The target is uL18, a protein of the large ribosomal subunit, from an unclassified Candidatus Saccharibacteria organism. Its site is mostly loops, rich in arginine and bordered by helices.

Target sequence: MSVTSRLARTKQQIRGDGNRPRLSVTISNAHVYAQIIDDRVGHTLVFSSSSAAGVTGSMSEKAQWVGSDIAQKAREADVARVIFDRRSRKFHGRVAAFAQAAREHGLEF

The binder is an antibody Fv, starting from: VH: EVQLLESGGGLVQPGGSLRLSCAASGFTFENHKMSWVRQAPGKGLEWVSAITAVRDITYYADSVKGRFTISRDNSKNTLYLQMNSLRDEDTAVYYCAKTDDDGGIYVMGDWGQGTLVTVSS VL: DIQMTQSPSSLSASVGDRVTITCQASQDVYDFLNWYQQRPGKAPKLLIFEADNLLTGVPSRFSGSGSGTDFTFTISSLQPEDIATYYCQQDGYRRHTFGQGTKLEIK

Folding the sequences together gives this model.
């Protein structure tokens, strides 16, 4: 009797648009950007950019920085839980670095 | 089987201090957010504090902030609550709870049986 | 902190009755609303998470619904073992809060 098996969502519980704040990451060849969006009201709640912050280093280092930064800003804005938008299939290692850093800094998804 | 065993409760005078412990087994302790929830006799549940699995980020209810400190020792699979400047309204059964983290689900799915703290003069 | 207000504070019902408990949040908690059962002398037990997801092993007579600020918990046909206090709890923010509880008794 596993605790984890007790918590499985049913297929009919799939949420409609805007049920939760949405974490979105965009990765270009040179920079990483992230935002948390409340689709119910059409607002960006928090935003982070390696370009705007002048972050240097490898793209994985930029992804880590943006992940930690968006999670810290989320704490300041009292945003704790999000749905992670994984639409980008490119740069899988960079997306993983971003997500791991965000989770380590307290964002829950 | 998940087990959470609270200890350290007892009788203490107002202004005193007490440290609660929660011994955990049956899961990978360091991977889970842990919480304290209390219940005054005959009253409802009150969330007290939580600590994250990574980086030990801590959160507190306003009623205890500045007086209580949550901590964890992952090498001993133990959660702690240091309670200082205790007041009569801190009298409660204190529960330790494990947060499940499967598939983005973050809920207090497993609870200990609690330890009683009585603050009285 | 977000206030969670349950109604009613207590109720009595007969075996087989439909029981409805409501929970209202002072601000939007999305669908991050859980329901707990606490039988006398026992630790709380999670029944429903994320407003309407029943834990595996929880009887199907229990259900939940709602989003935003207004939530409902239903027992479709009350059984004697359902004597308990029921709590809603939001976990959409870093500081969690519980409702004050609803004590359910059998007539």

Binder residues are marked HC (heavy chain) or LC (light chain) and numbered sequentially along each chain; unmarked residues are the target's. Each variant is made from, and compared with, the best design so far, called the template. All structures and binding changes here are computed predictions that no experiment has checked.

Q: HC Y106 in CDR-H3 lies against E108 and F109, and LC Y30 in CDR-L1 against N19, R20, P21 and R40. What does HC Y106→F + LC Y30→F do?

A: The variant ranks about level, so the template stays. Both rings keep their neighbors and add R81 and D38 respectively, though the hydrogen bond to the F109 backbone goes. The rings probably matter more than their hydroxyls.

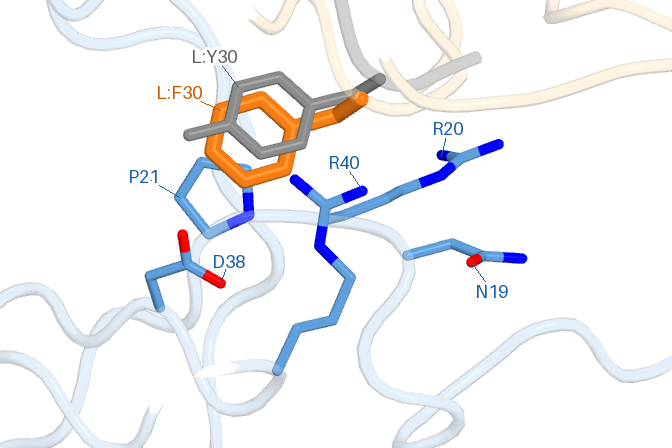
LC Y30→F near N19, R20, P21, D38 and R40, with the old side chain gray, the new one orange and target residues blue. Only one of the repeated predictions is pictured each time, with dashes for its possible hydrogen bonds; some don't hold up in repeat predictions, and the text doesn't count them.

Q: LC F32 in CDR-L1 rests on R20 and R81. How does LC F32→Y fare?

A: It ranks better and becomes the template. The tyrosine touches the same arginines, while LC E50 loses a salt bridge to R15. A more polar ring may suit these charged surroundings, but the contacts do not explain the gain.

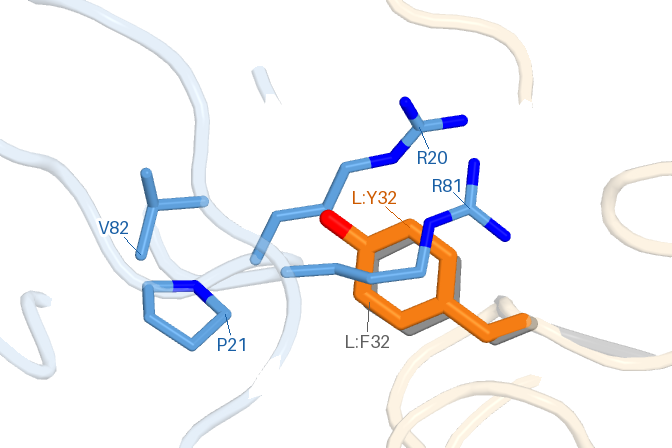
LC F32→Y beside R20 and R81.

Q: The backbone of HC G104 in CDR-H3 hydrogen-bonds to R9 and R81. What follows from HC G104→A?

A: The edit is expected to hurt badly and is dropped. No reliable bound arrangement emerges, so there are no contacts to show why a methyl group costs so much.

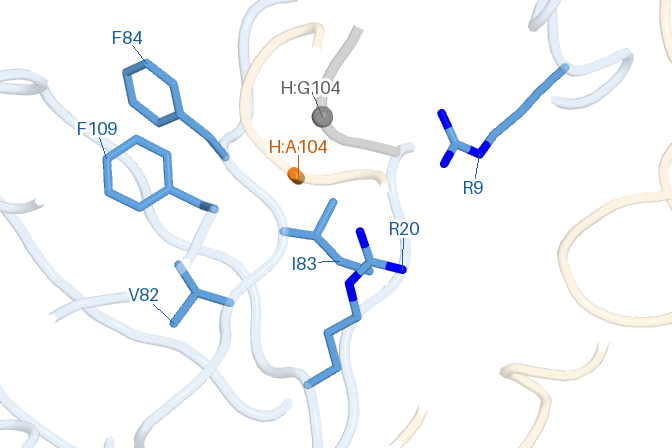
HC G104→A near R9, I83 and F109.

Q: HC I57 in CDR-H2 touches R75 and H105, and HC G104 still offers R9 and R81 only its backbone. What about HC I57→Y + HC G104→D?

A: The pair is predicted to stabilize the complex, and both edits enter the template. HC Y57 keeps the packing and adds a hydrogen bond to H105. HC D104 forms a salt bridge with R9 and touches F109, so this position evidently has room for a side chain. Either edit, or both, could supply the gain.

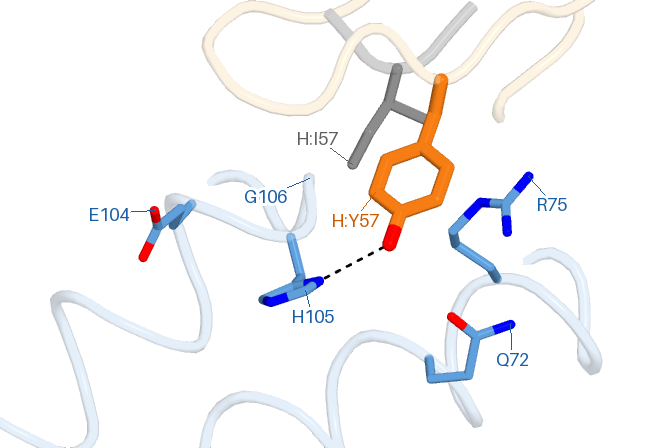
HC I57→Y beside R75 and H105.

Q: HC Y57 sits against R75 and H105, hydrogen-bonding to the latter. What happens with HC Y57→R?

A: It ranks far worse and is discarded. The arginine bonds to the backbone of E104 and H105 but brings its positive charge close to R75. Repulsion, along with the lost ring, probably outweighs those bonds.

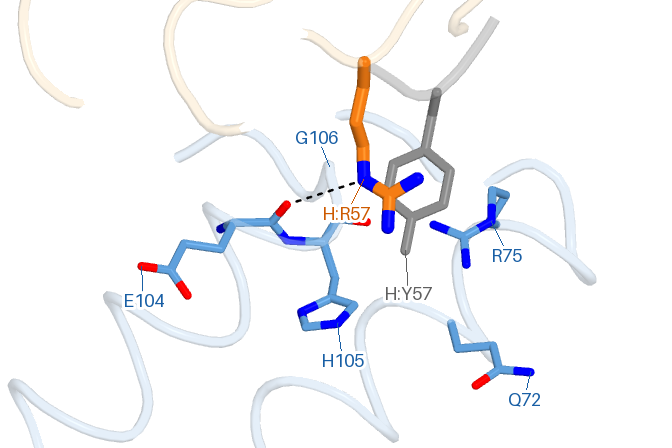
HC Y57→R among R75, E104 and H105.

Q: LC D28 in CDR-L1 forms a salt bridge with R40. What is the effect of LC D28→N?

A: The ranking hardly moves, and the template stands. Asparagine only grazes R40, and LC Y30 loses touch with it too, suggesting that this charge pair contributes little.

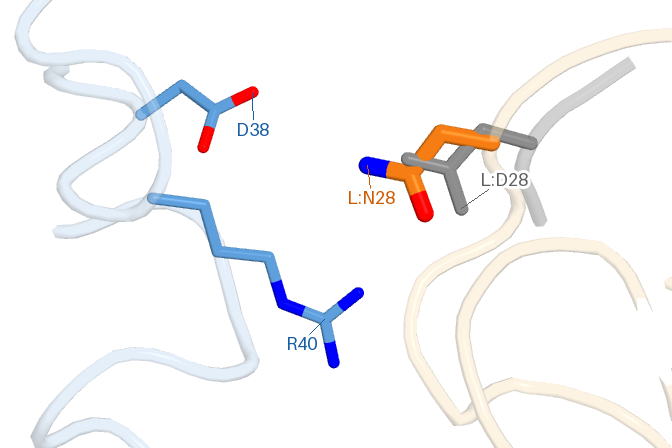
LC D28→N near D38 and R40.

Q: LC Y30 covers N19, R20, P21 and R40. How does LC Y30→R compare?

A: It is expected to hurt, so tyrosine stays. The arginine gains a salt bridge with D38 and a hydrogen bond to the N19 backbone, but leaves R20 and sits near the like-charged R40. A neutral ring seems a better match for this patch of mixed charges.

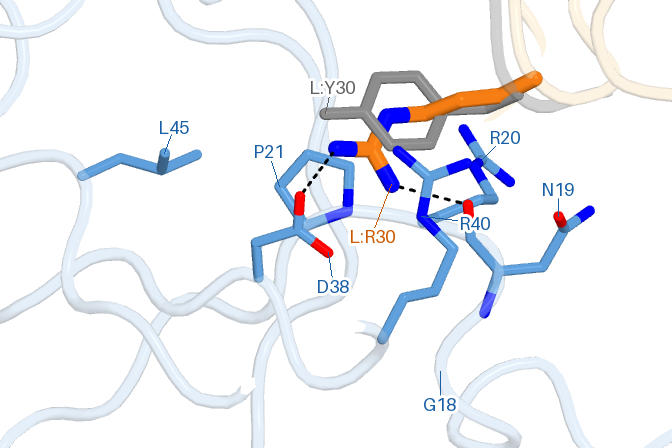
LC Y30→R among N19, R20, P21, D38 and R40.

Q: LC D91 in CDR-L3 makes a salt bridge with R81. What does LC D91→N do?

A: It is predicted to destabilize the complex strongly and is not kept. Asparagine still hydrogen-bonds to R81, but the charge pairing is gone and HC Y106 loses F109. Since the two side chains are similar in shape, the negative charge is probably what counts.

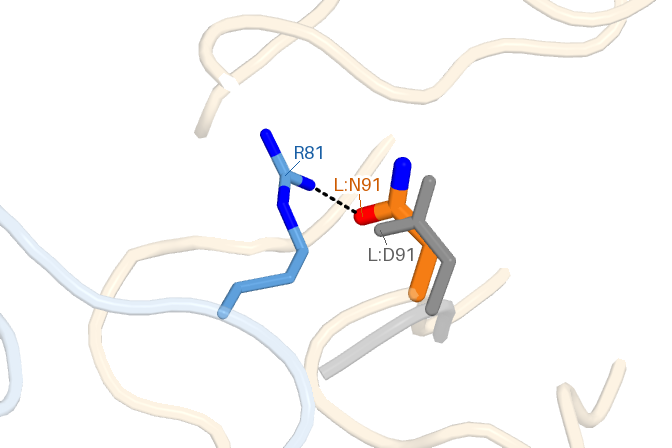
LC D91→N facing R81.

Q: LC R94 in CDR-L3 lies on R75 and A80 and hydrogen-bonds to the backbone of V79 and G106. Where does LC R94→T land?

A: It ranks better and joins the template. Threonine keeps A80 and both touches and hydrogen-bonds to D78. That new bond and the removal of a positive charge beside R75 may more than repay the lost backbone bonds.

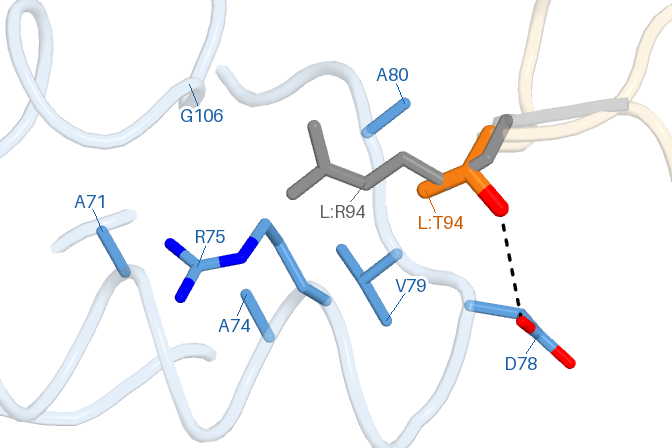
LC R94→T near R75, D78 and A80.

Q: LC D91 remains paired with R81. What comes of LC D91→R?

A: The variant ranks far worse, leaving the template intact. The arginine finds a salt bridge with E108 but gives up R81. As with asparagine, the likely cost is losing the acid that balances R81.

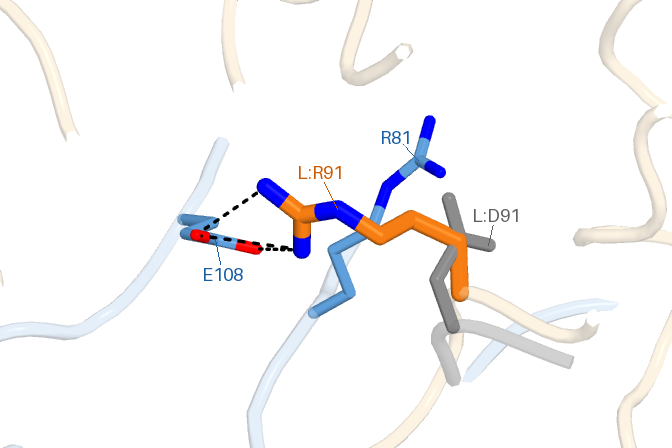
LC D91→R with R81 and E108.

Q: LC L55 in CDR-L2 contacts R6 and L7. How does LC L55→Q perform?

A: No clear change is predicted, and leucine stays. Glutamine instead rests on R9 and hydrogen-bonds to it, apparently an even trade.

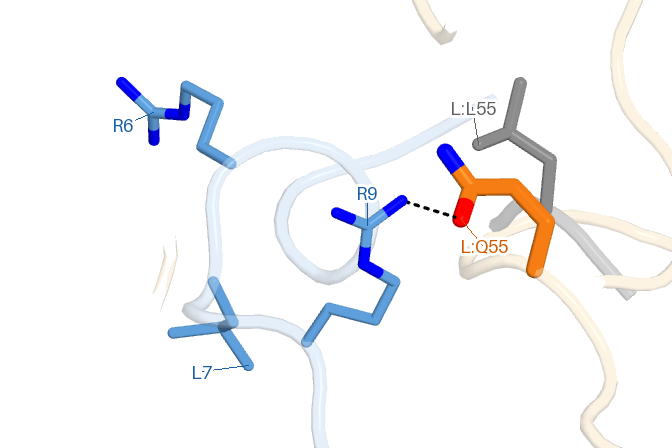
LC L55→Q near R6, L7 and R9.

Q: HC T52 in CDR-H2 just brushes G106, while LC Y30 lies over N19, R20 and P21. What about HC T52→I + LC Y30→D?

A: Together they are expected to hurt severely, and neither is kept. The variant has no dependable docked position. Losing the ring may contribute, but its effect cannot be separated from that of the bulkier isoleucine.

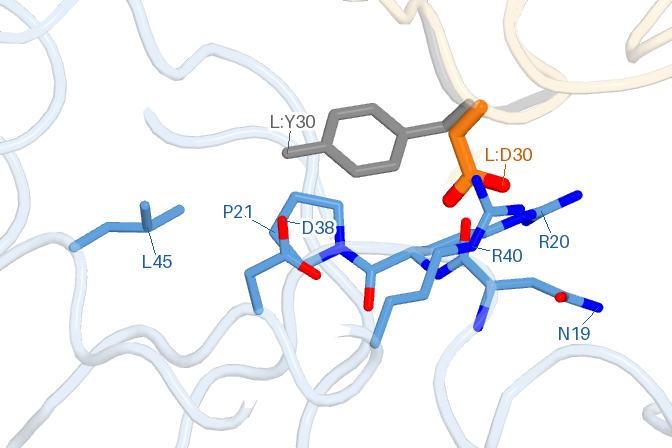
LC Y30→D near N19, R20 and P21, with the variant laid onto the earlier design's pose.

Q: HC R55 in CDR-H2 leans on E104 and H105, forming a salt bridge with E104. What does HC R55→K change?

A: The rank is essentially the same, so arginine remains. Lysine keeps only the H105 contact, which suggests the bridge to E104 is dispensable.

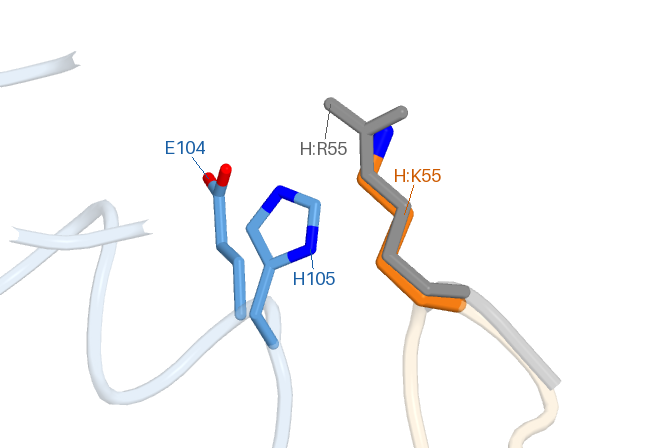
HC R55→K beside E104 and H105.

Q: HC D104 pairs with R9 and touches F109. How does HC D104→E fare?

A: It is expected neither to help nor to hurt, and the template holds. Glutamate keeps both contacts and also forms a salt bridge with R86, without evident benefit. Either acid seems able to serve R9.

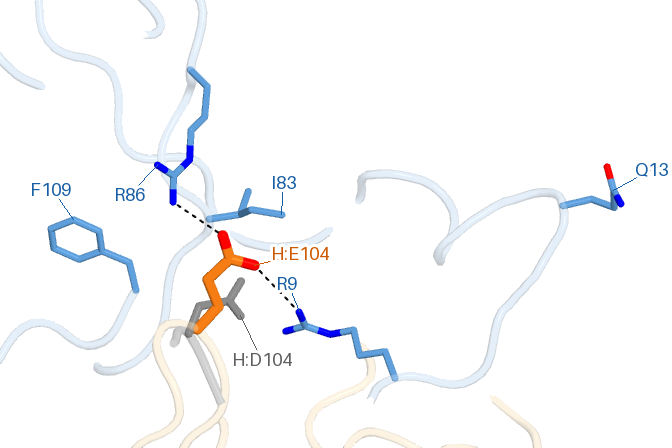
HC D104→E among R9, R86 and F109.

Q: HC A53 in CDR-H2 has only marginal contact with E104, and LC Y30 sits on N19, R20 and P21. What follows from HC A53→H + LC Y30→V?

A: This variant ranks far worse and is set aside. Its placement on the target is too uncertain to yield contacts. Histidine might crowd the interface, or valine might cover too little of the loop; the pair cannot tell us which.

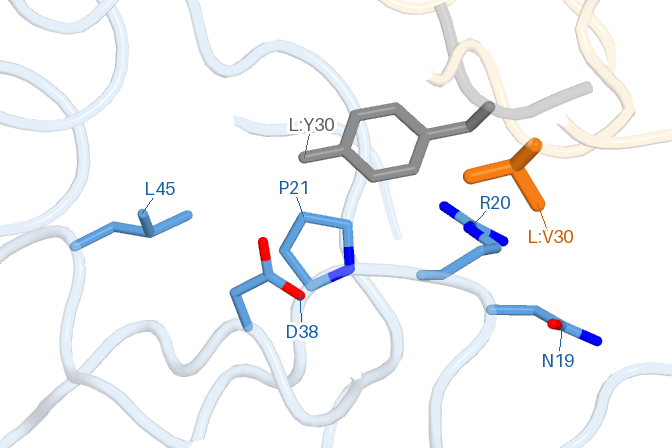
LC Y30→V near N19, R20 and P21.

Q: The framework residue LC F49 presses against L7 and R9. What happens with LC F49→N?

A: The edit is predicted to destabilize the complex, so phenylalanine stays. Asparagine makes no lasting target contact, probably being too short and polar to replace a ring against leucine and the arginine's hydrocarbon stem.

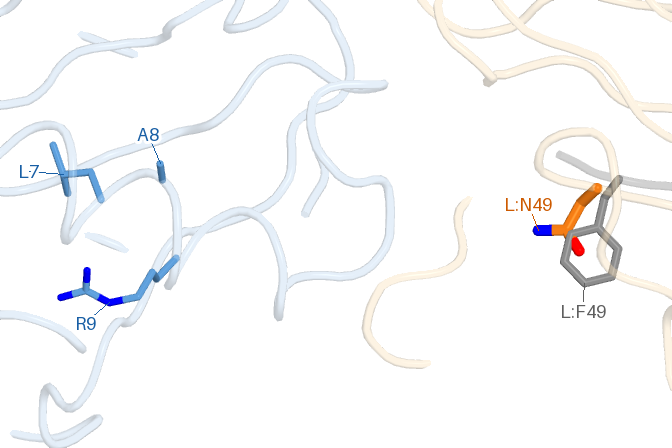
LC F49→N near L7, A8 and R9.

Q: HC R55 engages E104 and H105, and HC D104 engages R9 and F109. What is the result of HC R55→G + HC D104→G?

A: The pair is expected to hurt greatly and is dropped. HC G55 loses steady contact, HC V54 leaves E104, and HC G104 offers just a backbone hydrogen bond to R81. Lost side-chain contacts and floppier loops are plausible causes, with each edit's share unknown.

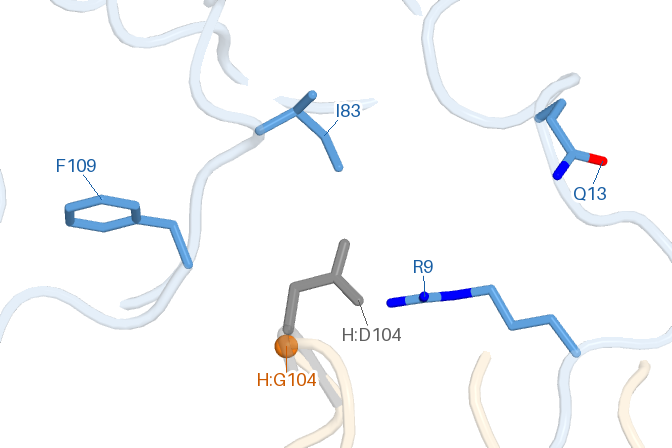
HC D104→G near R9 and F109.

Q: HC Y59 in CDR-H2 skims R75, and HC I105 in CDR-H3 lies against L7 and R9. How does HC Y59→F + HC I105→V compare?

A: It ranks about even, and the template is unchanged. HC F59 settles onto R75, while HC V105 keeps L7 but loses R9. The effects may be small or may cancel.

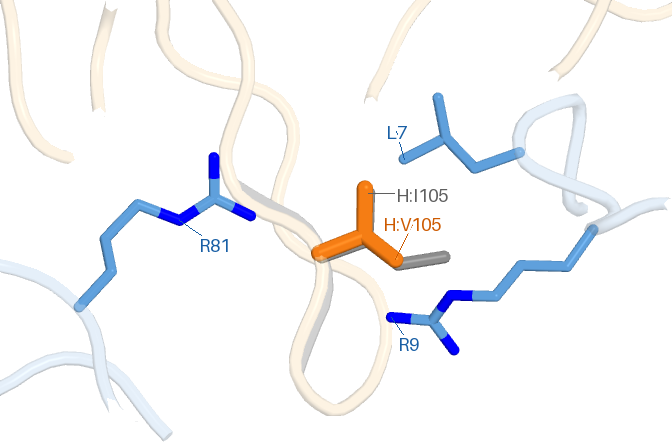
HC I105→V near L7, R9 and R81.

The best design overall carries LC F32→Y + HC I57→Y + HC G104→D + LC R94→T. It ranks far better than the start, and its interface is predicted with confidence.

Final sequence: VH: EVQLLESGGGLVQPGGSLRLSCAASGFTFENHKMSWVRQAPGKGLEWVSAITAVRDYTYYADSVKGRFTISRDNSKNTLYLQMNSLRDEDTAVYYCAKTDDDGDIYVMGDWGQGTLVTVSS VL: DIQMTQSPSSLSASVGDRVTITCQASQDVYDYLNWYQQRPGKAPKLLIFEADNLLTGVPSRFSGSGSGTDFTFTISSLQPEDIATYYCQQDGYTRHTFGQGTKLEIK

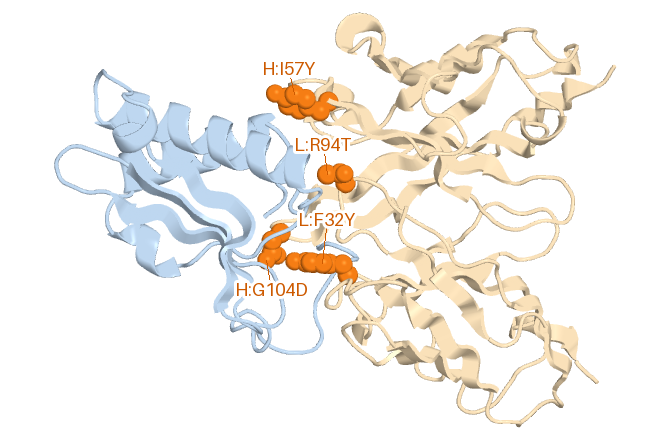
The final complex, with the target pale blue, the binder pale orange and side chains that differ from the start as orange spheres.

Against this target, the predictions favor acids facing the central arginines. The clearest case is LC D91 with R81, where neither an amide nor a reversed charge will do. Aspartate or glutamate suits HC position 104 beside R9, whereas alanine fares badly. LC E50, bridging R9, R20 and R81, fits the pattern but is untested. The salt bridges to R40 and E104 appear less important.

The predictions also favor aromatic rings: LC F49 over L7 and R9, LC Y32 over R20 and R81, HC Y57 against R75 and H105, and tyrosine or phenylalanine at LC position 30 over N19 to P21. At LC position 94, a small polar threonine reaching D78 is preferred to arginine.

They argue against placing arginine near R75, R40 or R81, even when it gains a bond elsewhere, against replacing LC F49 with a small polar residue, and against stripping HC R55 and HC D104 to glycine together.